Biochemist: The target is a nucleotidyltransferase domain-containing protein from Chloroflexota, possibly just one domain of it: MMDEDNLTDLRQLLASQLARHSEIHFAVLYGSAAEGGPFRDLDVGLFVDRSAVPASRDWDFAFELAVELEAAISYPVDVRVINDASLPFRFSVSRGIPLLVNDEETWVNFLEWTWIMYFDFQPVAMQYLKEMK

The starting design is a 93-residue minibinder: SRRERMKEAAKRVAVKLIERYLDRLREYFTDDEIRELLDAIENSDVDTLARYAALFLSEGIDGLAHFLYFLISVLTGDPAAYRIVREIARRRR

This is the structural model for those sequences.
Amino acid sequence: MMDEDNLTDLRQLLASQLARHSEIHFAVLYGSAAEGGPFRDLDVGLFVDRSAVPASRDWDFAFELAVELEAAISYPVDVRVINDASLPFRFSVSRGIPLLVNDEETWVNFLEWTWIMYFDFQPVAMQYLKEMK
Amino acid sequence: SRRERMKEAAKRVAVKLIERYLDRLREYFTDDEIRELLDAIENSDVDTLARYAALFLSEGIDGLAHFLYFLISVLTGDPAAYRIVREIARRRR
């Protein structure tokens, strides 16, 4: 079981390692660790600079970084590139804790667009169904 | 700070969603009530936001209700408010 002091230390180590990668516009800790639940690994979502990391390299880039991060912090890390992720997955990442923000406008735009789309898409359908009753 | 930027982003989205649904809201709420809600967003007035979220649920405006509870979770740092609304929505489906 991980306590708050240990998680804070791991978050700082992650942030320092991620900062070494200029390809990353922003990185977010999401999932159970970010929500205060039990966890066996740290989930990190990456929004990358597409001029540096083409989509065809997403799996390789994420895998290599996960190995690097786990070695550096001595704790399991799962890494995913989120540039082309589904709206539900983007929403999960948007609720997380930012570890690194190299491009603040890109990060804020990601949040706002994700939230507008996620809630606007869901509310319209549910409101319509409710009114038909 | 990054957390303050997150709060600002959530508030801007809240206003945009209210604007999108404004004609619908005016069928159920007065201009004074809508202004009260907008002020509560600006001032991070969690108690007033929760009251309007509950009113939106009772009137079937579920999308705005869900977002207001999400906004509360962002403002307070406590995800419990959003989890409760998701559970209620699941049961009412």

Where do they meet?

Structural biologist: Mostly along a helical stretch of the target, where Trp107, Trp115 and Phe119 lie among the acidic Glu104, Glu112 and Asp120. Its Phe91, Arg95, Pro98 and Val101 extend the site. All structures and binding effects here are predicted rather than measured. Each candidate is compared with its parent, the best design so far, which stays in place unless I say otherwise.

Biochemist: Take F70V+P79K. Phe70, in binder helix 4, rests against the target's Phe91, Arg95, Trp115 and Phe119, while loop residue Pro79 has no steady contact.

Structural biologist: Predicted affinity falls sharply, and no reliable pose emerges. Valine probably cannot fill the ring's place, though Lys79 may share the blame.

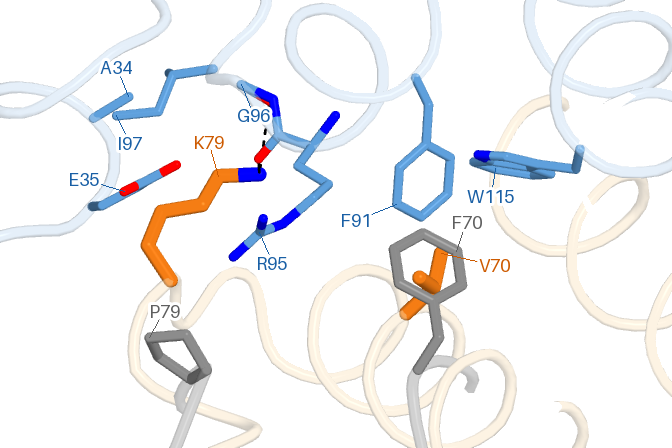
F70V+P79K near target Glu35, Phe91, Arg95 and Trp115, with old side chains gray, new ones orange and target residues blue. Dashes in these pictures mark polar contacts in a single prediction; only those that persist from model to model count as bonds in the text.

Biochemist: What about F70Y alone, keeping a ring against those same residues?

Structural biologist: It is predicted to weaken binding greatly, again leaving the pose uncertain. The only addition is a hydroxyl, so this largely aromatic pocket seems to lack room or a partner for it.

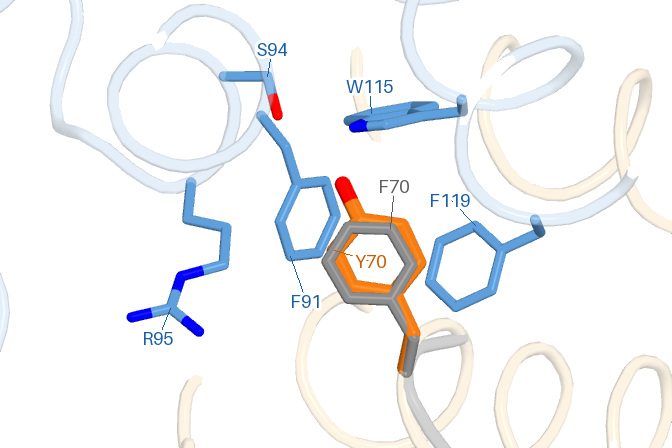
F70Y, overlaid on the parent's pose, with target Phe91, Arg95, Trp115 and Phe119.

Biochemist: And I61Q+D62V? The binder's loop residue Ile61 has no steady contact, and Asp62 in helix 4 forms a salt bridge with target Lys130.

Structural biologist: Predicted affinity is about the same. Neither new residue holds a contact, so that bridge looks dispensable.

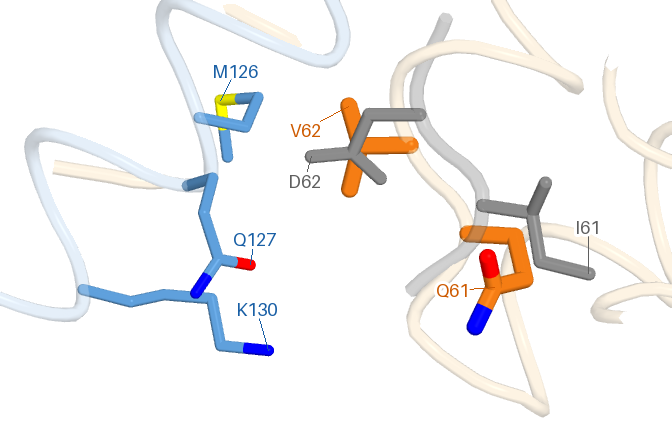
I61Q+D62V near target Met126, Gln127 and Lys130.

Biochemist: D62V+F70L changes both the Lys130 partner and the ring in the aromatic pocket.

Structural biologist: That candidate is far less likely to bind, by the model. Leu70 keeps the target's Trp115 and Phe119 but loses Phe91 and Arg95, and the pose shifts. Since D62V was tolerated earlier, I suspect leucine, which lacks the ring's reach and flat face.

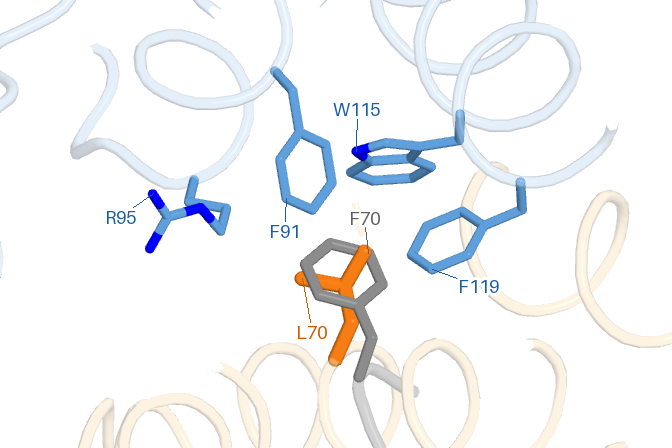
F70L with target Phe91, Arg95, Trp115 and Phe119.

Biochemist: How about L17S+I61Q? Leu17, in binder helix 1, lies against target Asp120, and Ile61 has no regular partner.

Structural biologist: The pair is expected to reduce affinity substantially. Ser17 loses the contact, Gln61 grazes target Leu129, and the binder moves. I61Q was also tolerated earlier, which points to serine, perhaps too small and polar to support the helix's packing.

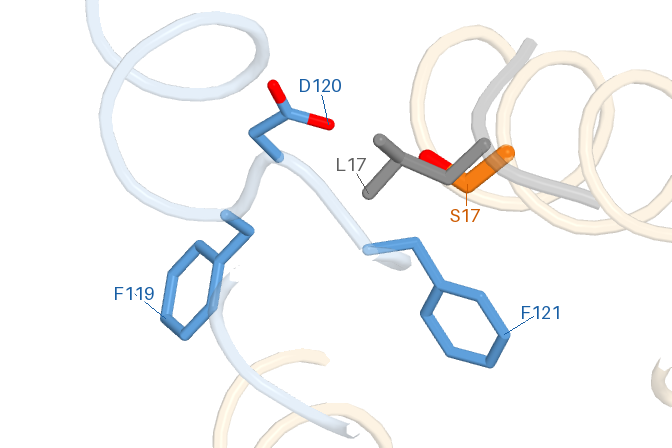
L17S with target Phe119, Asp120 and Phe121.

Biochemist: In A9L+Y82D, helix 1 residue Ala9 starts against target Glu112, and loop residue Tyr82 against target Phe91 and Phe119.

Structural biologist: Predicted affinity falls. Leu9 reaches the target's Val108, Leu111, Glu112 and Trp115, and Asp82 bridges to its Arg95. But the pose shifts, and binder Leu17 and Arg20 stop packing against Asp120. Added bulk or the lost aromatic ring could be responsible.

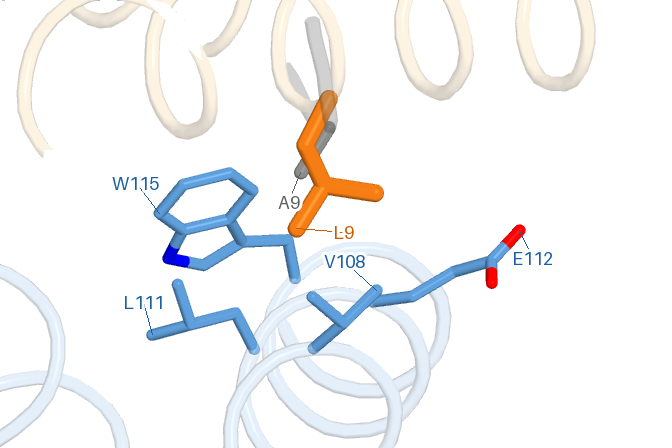
A9L with target Val108, Leu111, Glu112 and Trp115.

Biochemist: What does H66D do? His66, in binder helix 4, leans on target Phe119.

Structural biologist: It is predicted to weaken binding severely, with no trustworthy pose. A short, charged carboxylate is probably a poor substitute for a ring against phenylalanine.

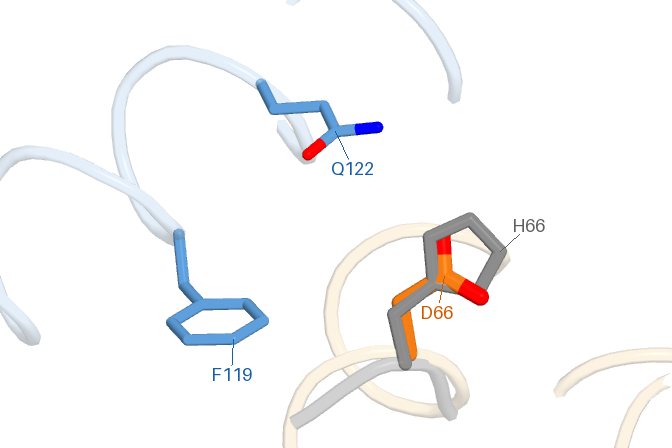
H66D, overlaid on the parent's pose, with target Phe119 and Gln122.

Biochemist: Consider I61T+F70I, changing the free loop position and the ring beside target Phe91 and Trp115.

Structural biologist: Predicted affinity drops steeply, and the model cannot place the binder with confidence. Threonine is not tested separately, but the other results at position 70 suggest the pocket needs phenylalanine's shape as well as its nonpolar character.

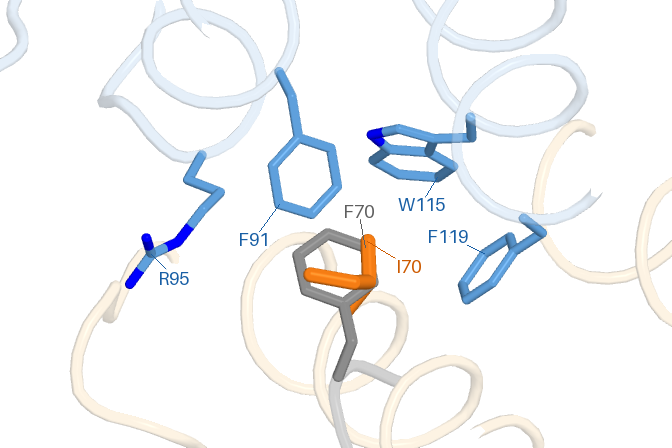
F70I with target Phe91, Arg95, Trp115 and Phe119.

Biochemist: And R2L? Arg2, at the start of binder helix 1, touches target Pro98, Val101 and Trp107.

Structural biologist: This replacement is expected to enhance affinity, and the candidate becomes the parent. Leu2 keeps those contacts and adds target Glu104, although binder Leu17 leaves Asp120. The mostly nonpolar patch plausibly prefers a side chain without a charge.

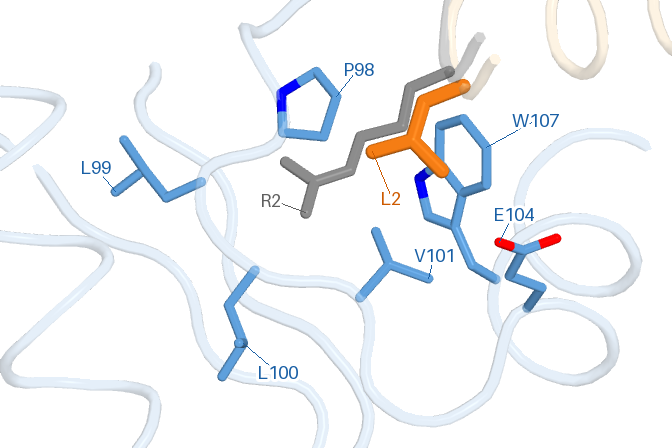
R2L with target Pro98, Val101, Glu104 and Trp107.

Biochemist: G63I+L64F is in binder helix 4, where Gly63 brushes target Phe119 and Phe121, and Leu64 sits against Phe121.

Structural biologist: Predicted binding hardly changes. Ile63 only skims target Pro123, while Phe64 and binder Tyr21 lose touch with Phe121. That edge of the site seems to contribute little.

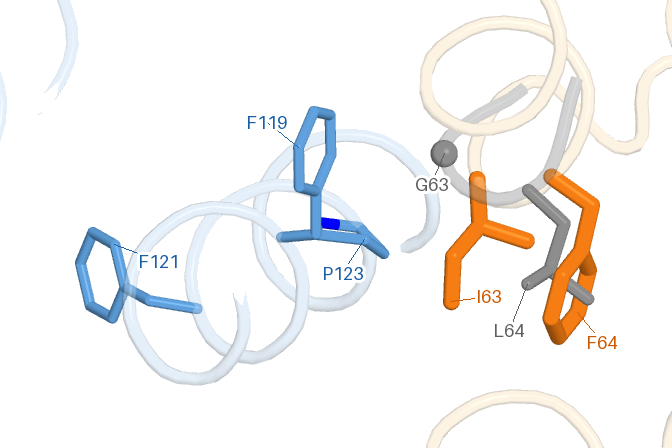
G63I+L64F near target Phe119, Phe121 and Pro123.

Biochemist: In the same helix, what about F67Y+T76R? Phe67 meets target Phe119, and Thr76 has no lasting contact.

Structural biologist: The candidate is more likely to bind, by the model, and takes over as parent. Tyr67 stays on Phe119, and Arg76 finds no steady partner. The gains are in a binder loop: Pro79 settles against target Arg95, and Ala80 touches target Glu35 and makes a backbone hydrogen bond to Arg95. The effect looks indirect, and I cannot credit either replacement alone.

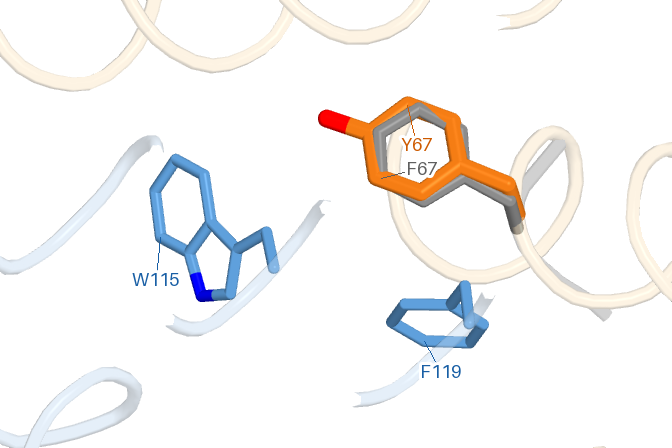
F67Y with target Trp115 and Phe119.

Biochemist: R93M changes the binder's last residue, which just grazes target Tyr128.

Structural biologist: Predicted affinity stays level. Met93 lies against target Lys130, but a contact from a presumably mobile chain end may be worth little.

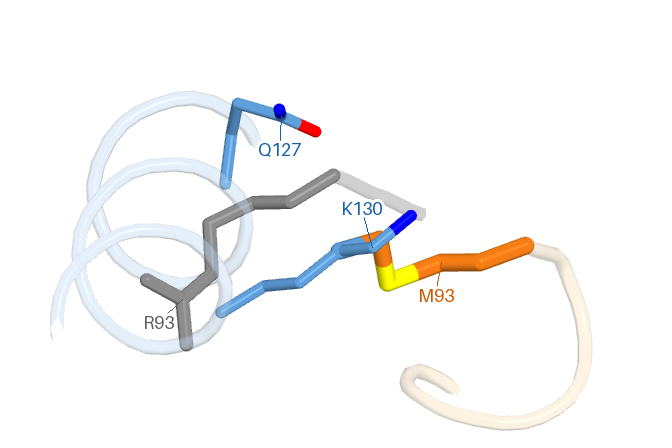
R93M near target Gln127 and Lys130, with the old binder overlaid on the new pose.

Biochemist: And A10G, where the alanine in helix 1 faces target Trp115?

Structural biologist: It is expected to leave affinity essentially unchanged. Gly10 retains only a faint contact, so the methyl group appears optional.

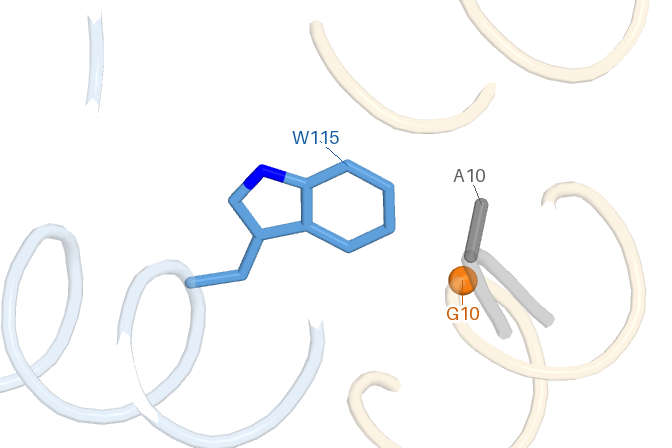
A10G beside target Trp115.

Biochemist: How does Y21F+A89L fare? Tyr21, in binder helix 1, hydrogen-bonds to target Asp120, and Ala89 in helix 5 makes no regular contact.

Structural biologist: It is predicted to weaken binding. Phe21 scarcely reaches Asp120, and Leu89 gains no partner. The missing hydroxyl is the likelier cause, though it is not isolated.

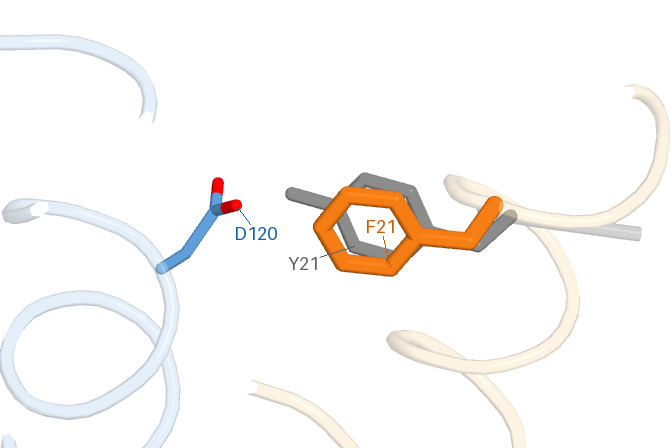
Y21F beside target Asp120.

Biochemist: L2R+Y67F restores the starting residues. Leu2 currently covers the target's patch around Pro98 and Trp107, and Tyr67 its Phe119.

Structural biologist: Predicted affinity falls. Arg2 hydrogen-bonds to the Pro98 backbone and Phe67 keeps Phe119, but the hydrogen bonds from binder Tyr21 to Asp120 and from Ala80 to Arg95 disappear. Evidently Arg76 is not enough to hold the loop's bond.

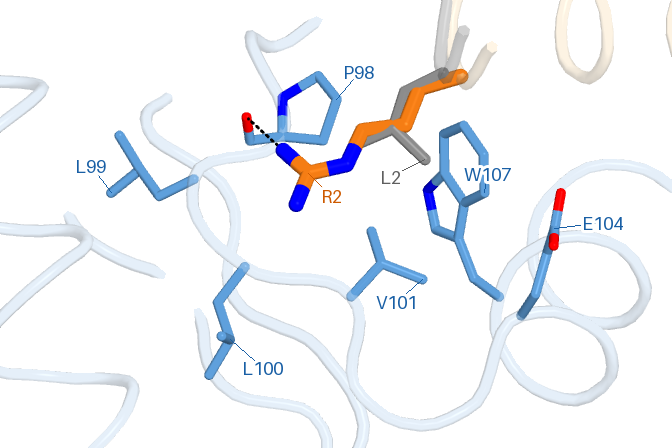
L2R with target Pro98, Val101, Glu104 and Trp107.

Biochemist: What of R5Y? Arg5, in binder helix 1, forms a salt bridge with target Glu104 and touches Val108.

Structural biologist: The candidate is much less likely to bind, by the model. Tyr5 hydrogen-bonds to Glu104 and meets target Trp107, but the pose shifts, separating binder Ala9 from Glu112 and breaking Ala80's bond to Arg95. The rigid ring may push the helix out of place.

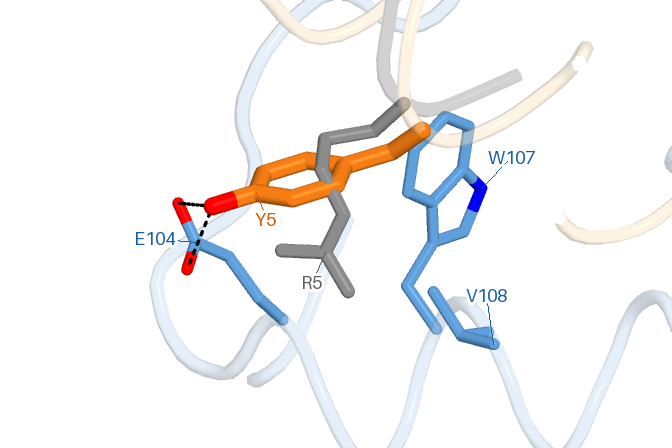
R5Y with target Glu104, Trp107 and Val108.

Biochemist: A9Q+R93Q replaces the alanine against target Glu112 and the terminal arginine near Tyr128.

Structural biologist: It is expected to reduce affinity greatly, and no dependable pose remains. Position 93 tolerated methionine, and both larger residues at position 9 accompany losses, so I suspect crowding there.

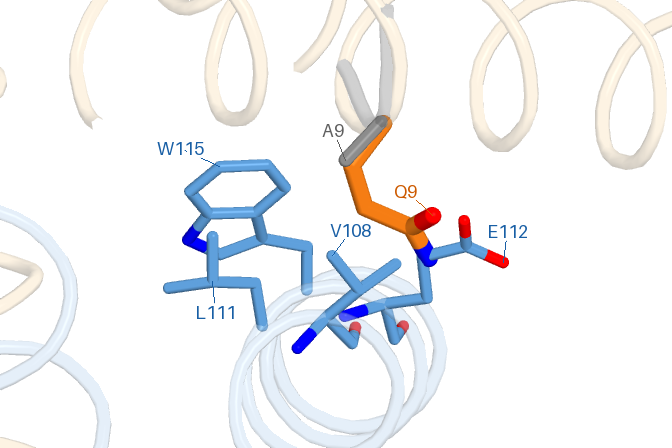
A9Q, overlaid on the parent's pose, with target Val108, Leu111, Glu112 and Trp115.

Biochemist: Try L2V+A10W. Leu2 contacts target Pro98, Val101, Glu104 and Trp107, and Ala10 contacts Trp115.

Structural biologist: Predicted affinity falls a long way. Val2 keeps only Pro98 and Val101, Trp10 meets target Leu111 instead of Trp115, and the binder shifts. Valine may be too short, tryptophan too bulky, or both.

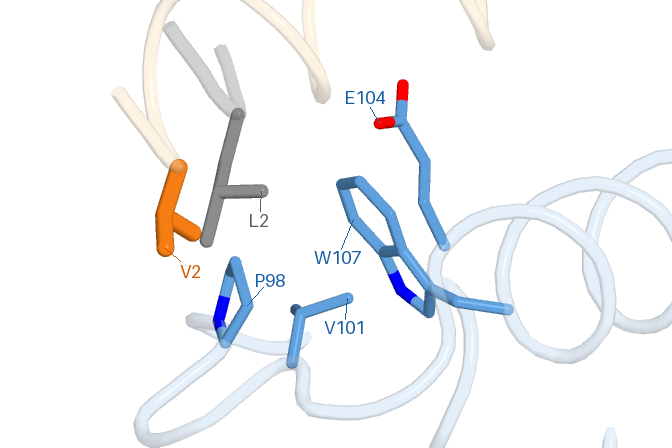
L2V with target Pro98, Val101, Glu104 and Trp107.

Biochemist: And R5V+R83D? Arg5 has its bridge to target Glu104 and its Val108 contact, while loop residue Arg83 brushes target Glu35.

Structural biologist: The pair is predicted to strengthen binding and becomes the parent. Val5 nestles against Glu104 and Trp107, Asp83 has no steady contact, and binder Ala80 picks up target Ala34. The salt bridge is apparently expendable. Compact valine may fit where tyrosine does not, although Asp83 could contribute indirectly.

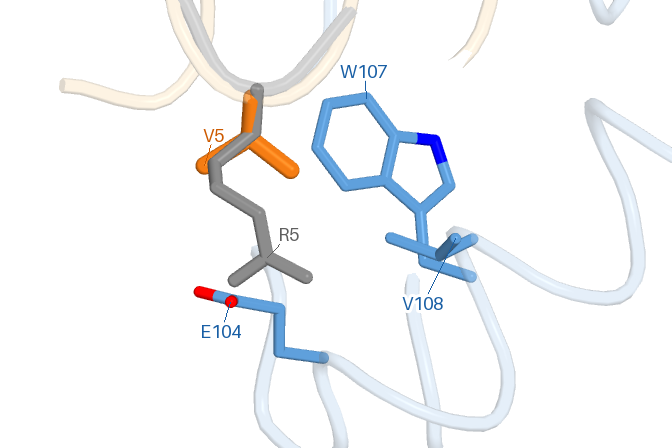
R5V with target Glu104, Trp107 and Val108.

Biochemist: Which design is best overall?

Structural biologist: That last one, carrying R2L+R5V+F67Y+T76R+R83D. Its modelled interface is confident, and its predicted affinity is far above the start's.

Its sequence is: SLREVMKEAAKRVAVKLIERYLDRLREYFTDDEIRELLDAIENSDVDTLARYAALFLSEGIDGLAHYLYFLISVLRGDPAAYDIVREIARRRR

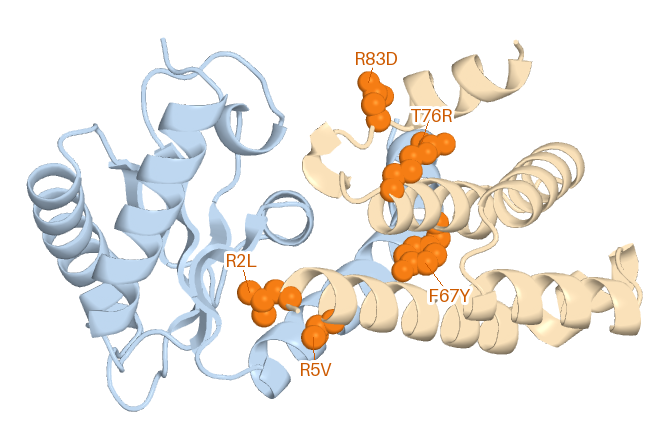
The final complex, with the target pale blue, the binder pale orange and side chains that differ from the start as orange spheres.

Biochemist: So what does this target want from a binder?

Structural biologist: The predictions favor phenylalanine at binder position 70, among the target's Phe91, Arg95, Trp115 and Phe119, with His66 and Tyr67 against Phe119. Along helix 1, they favor nonpolar Leu2 and probably compact Val5 by Trp107, small residues at 9 and 10, and retaining Leu17. Tyr21's hydroxyl appears useful at target Asp120, and the binder's Arg12, Lys16 and Arg20 pair with the acids Glu112 and Asp120. The best design also seats its Pro79, Ala80 and Tyr82 against target Arg95.

They argue against tyrosine or aliphatic residues at 70, aspartate at 66, tyrosine at 5 and probably bulk at 9 or 10. New contacts that displace the binder tend to accompany weaker predicted binding, while the changes at 61 to 64 and 93 offer no gain.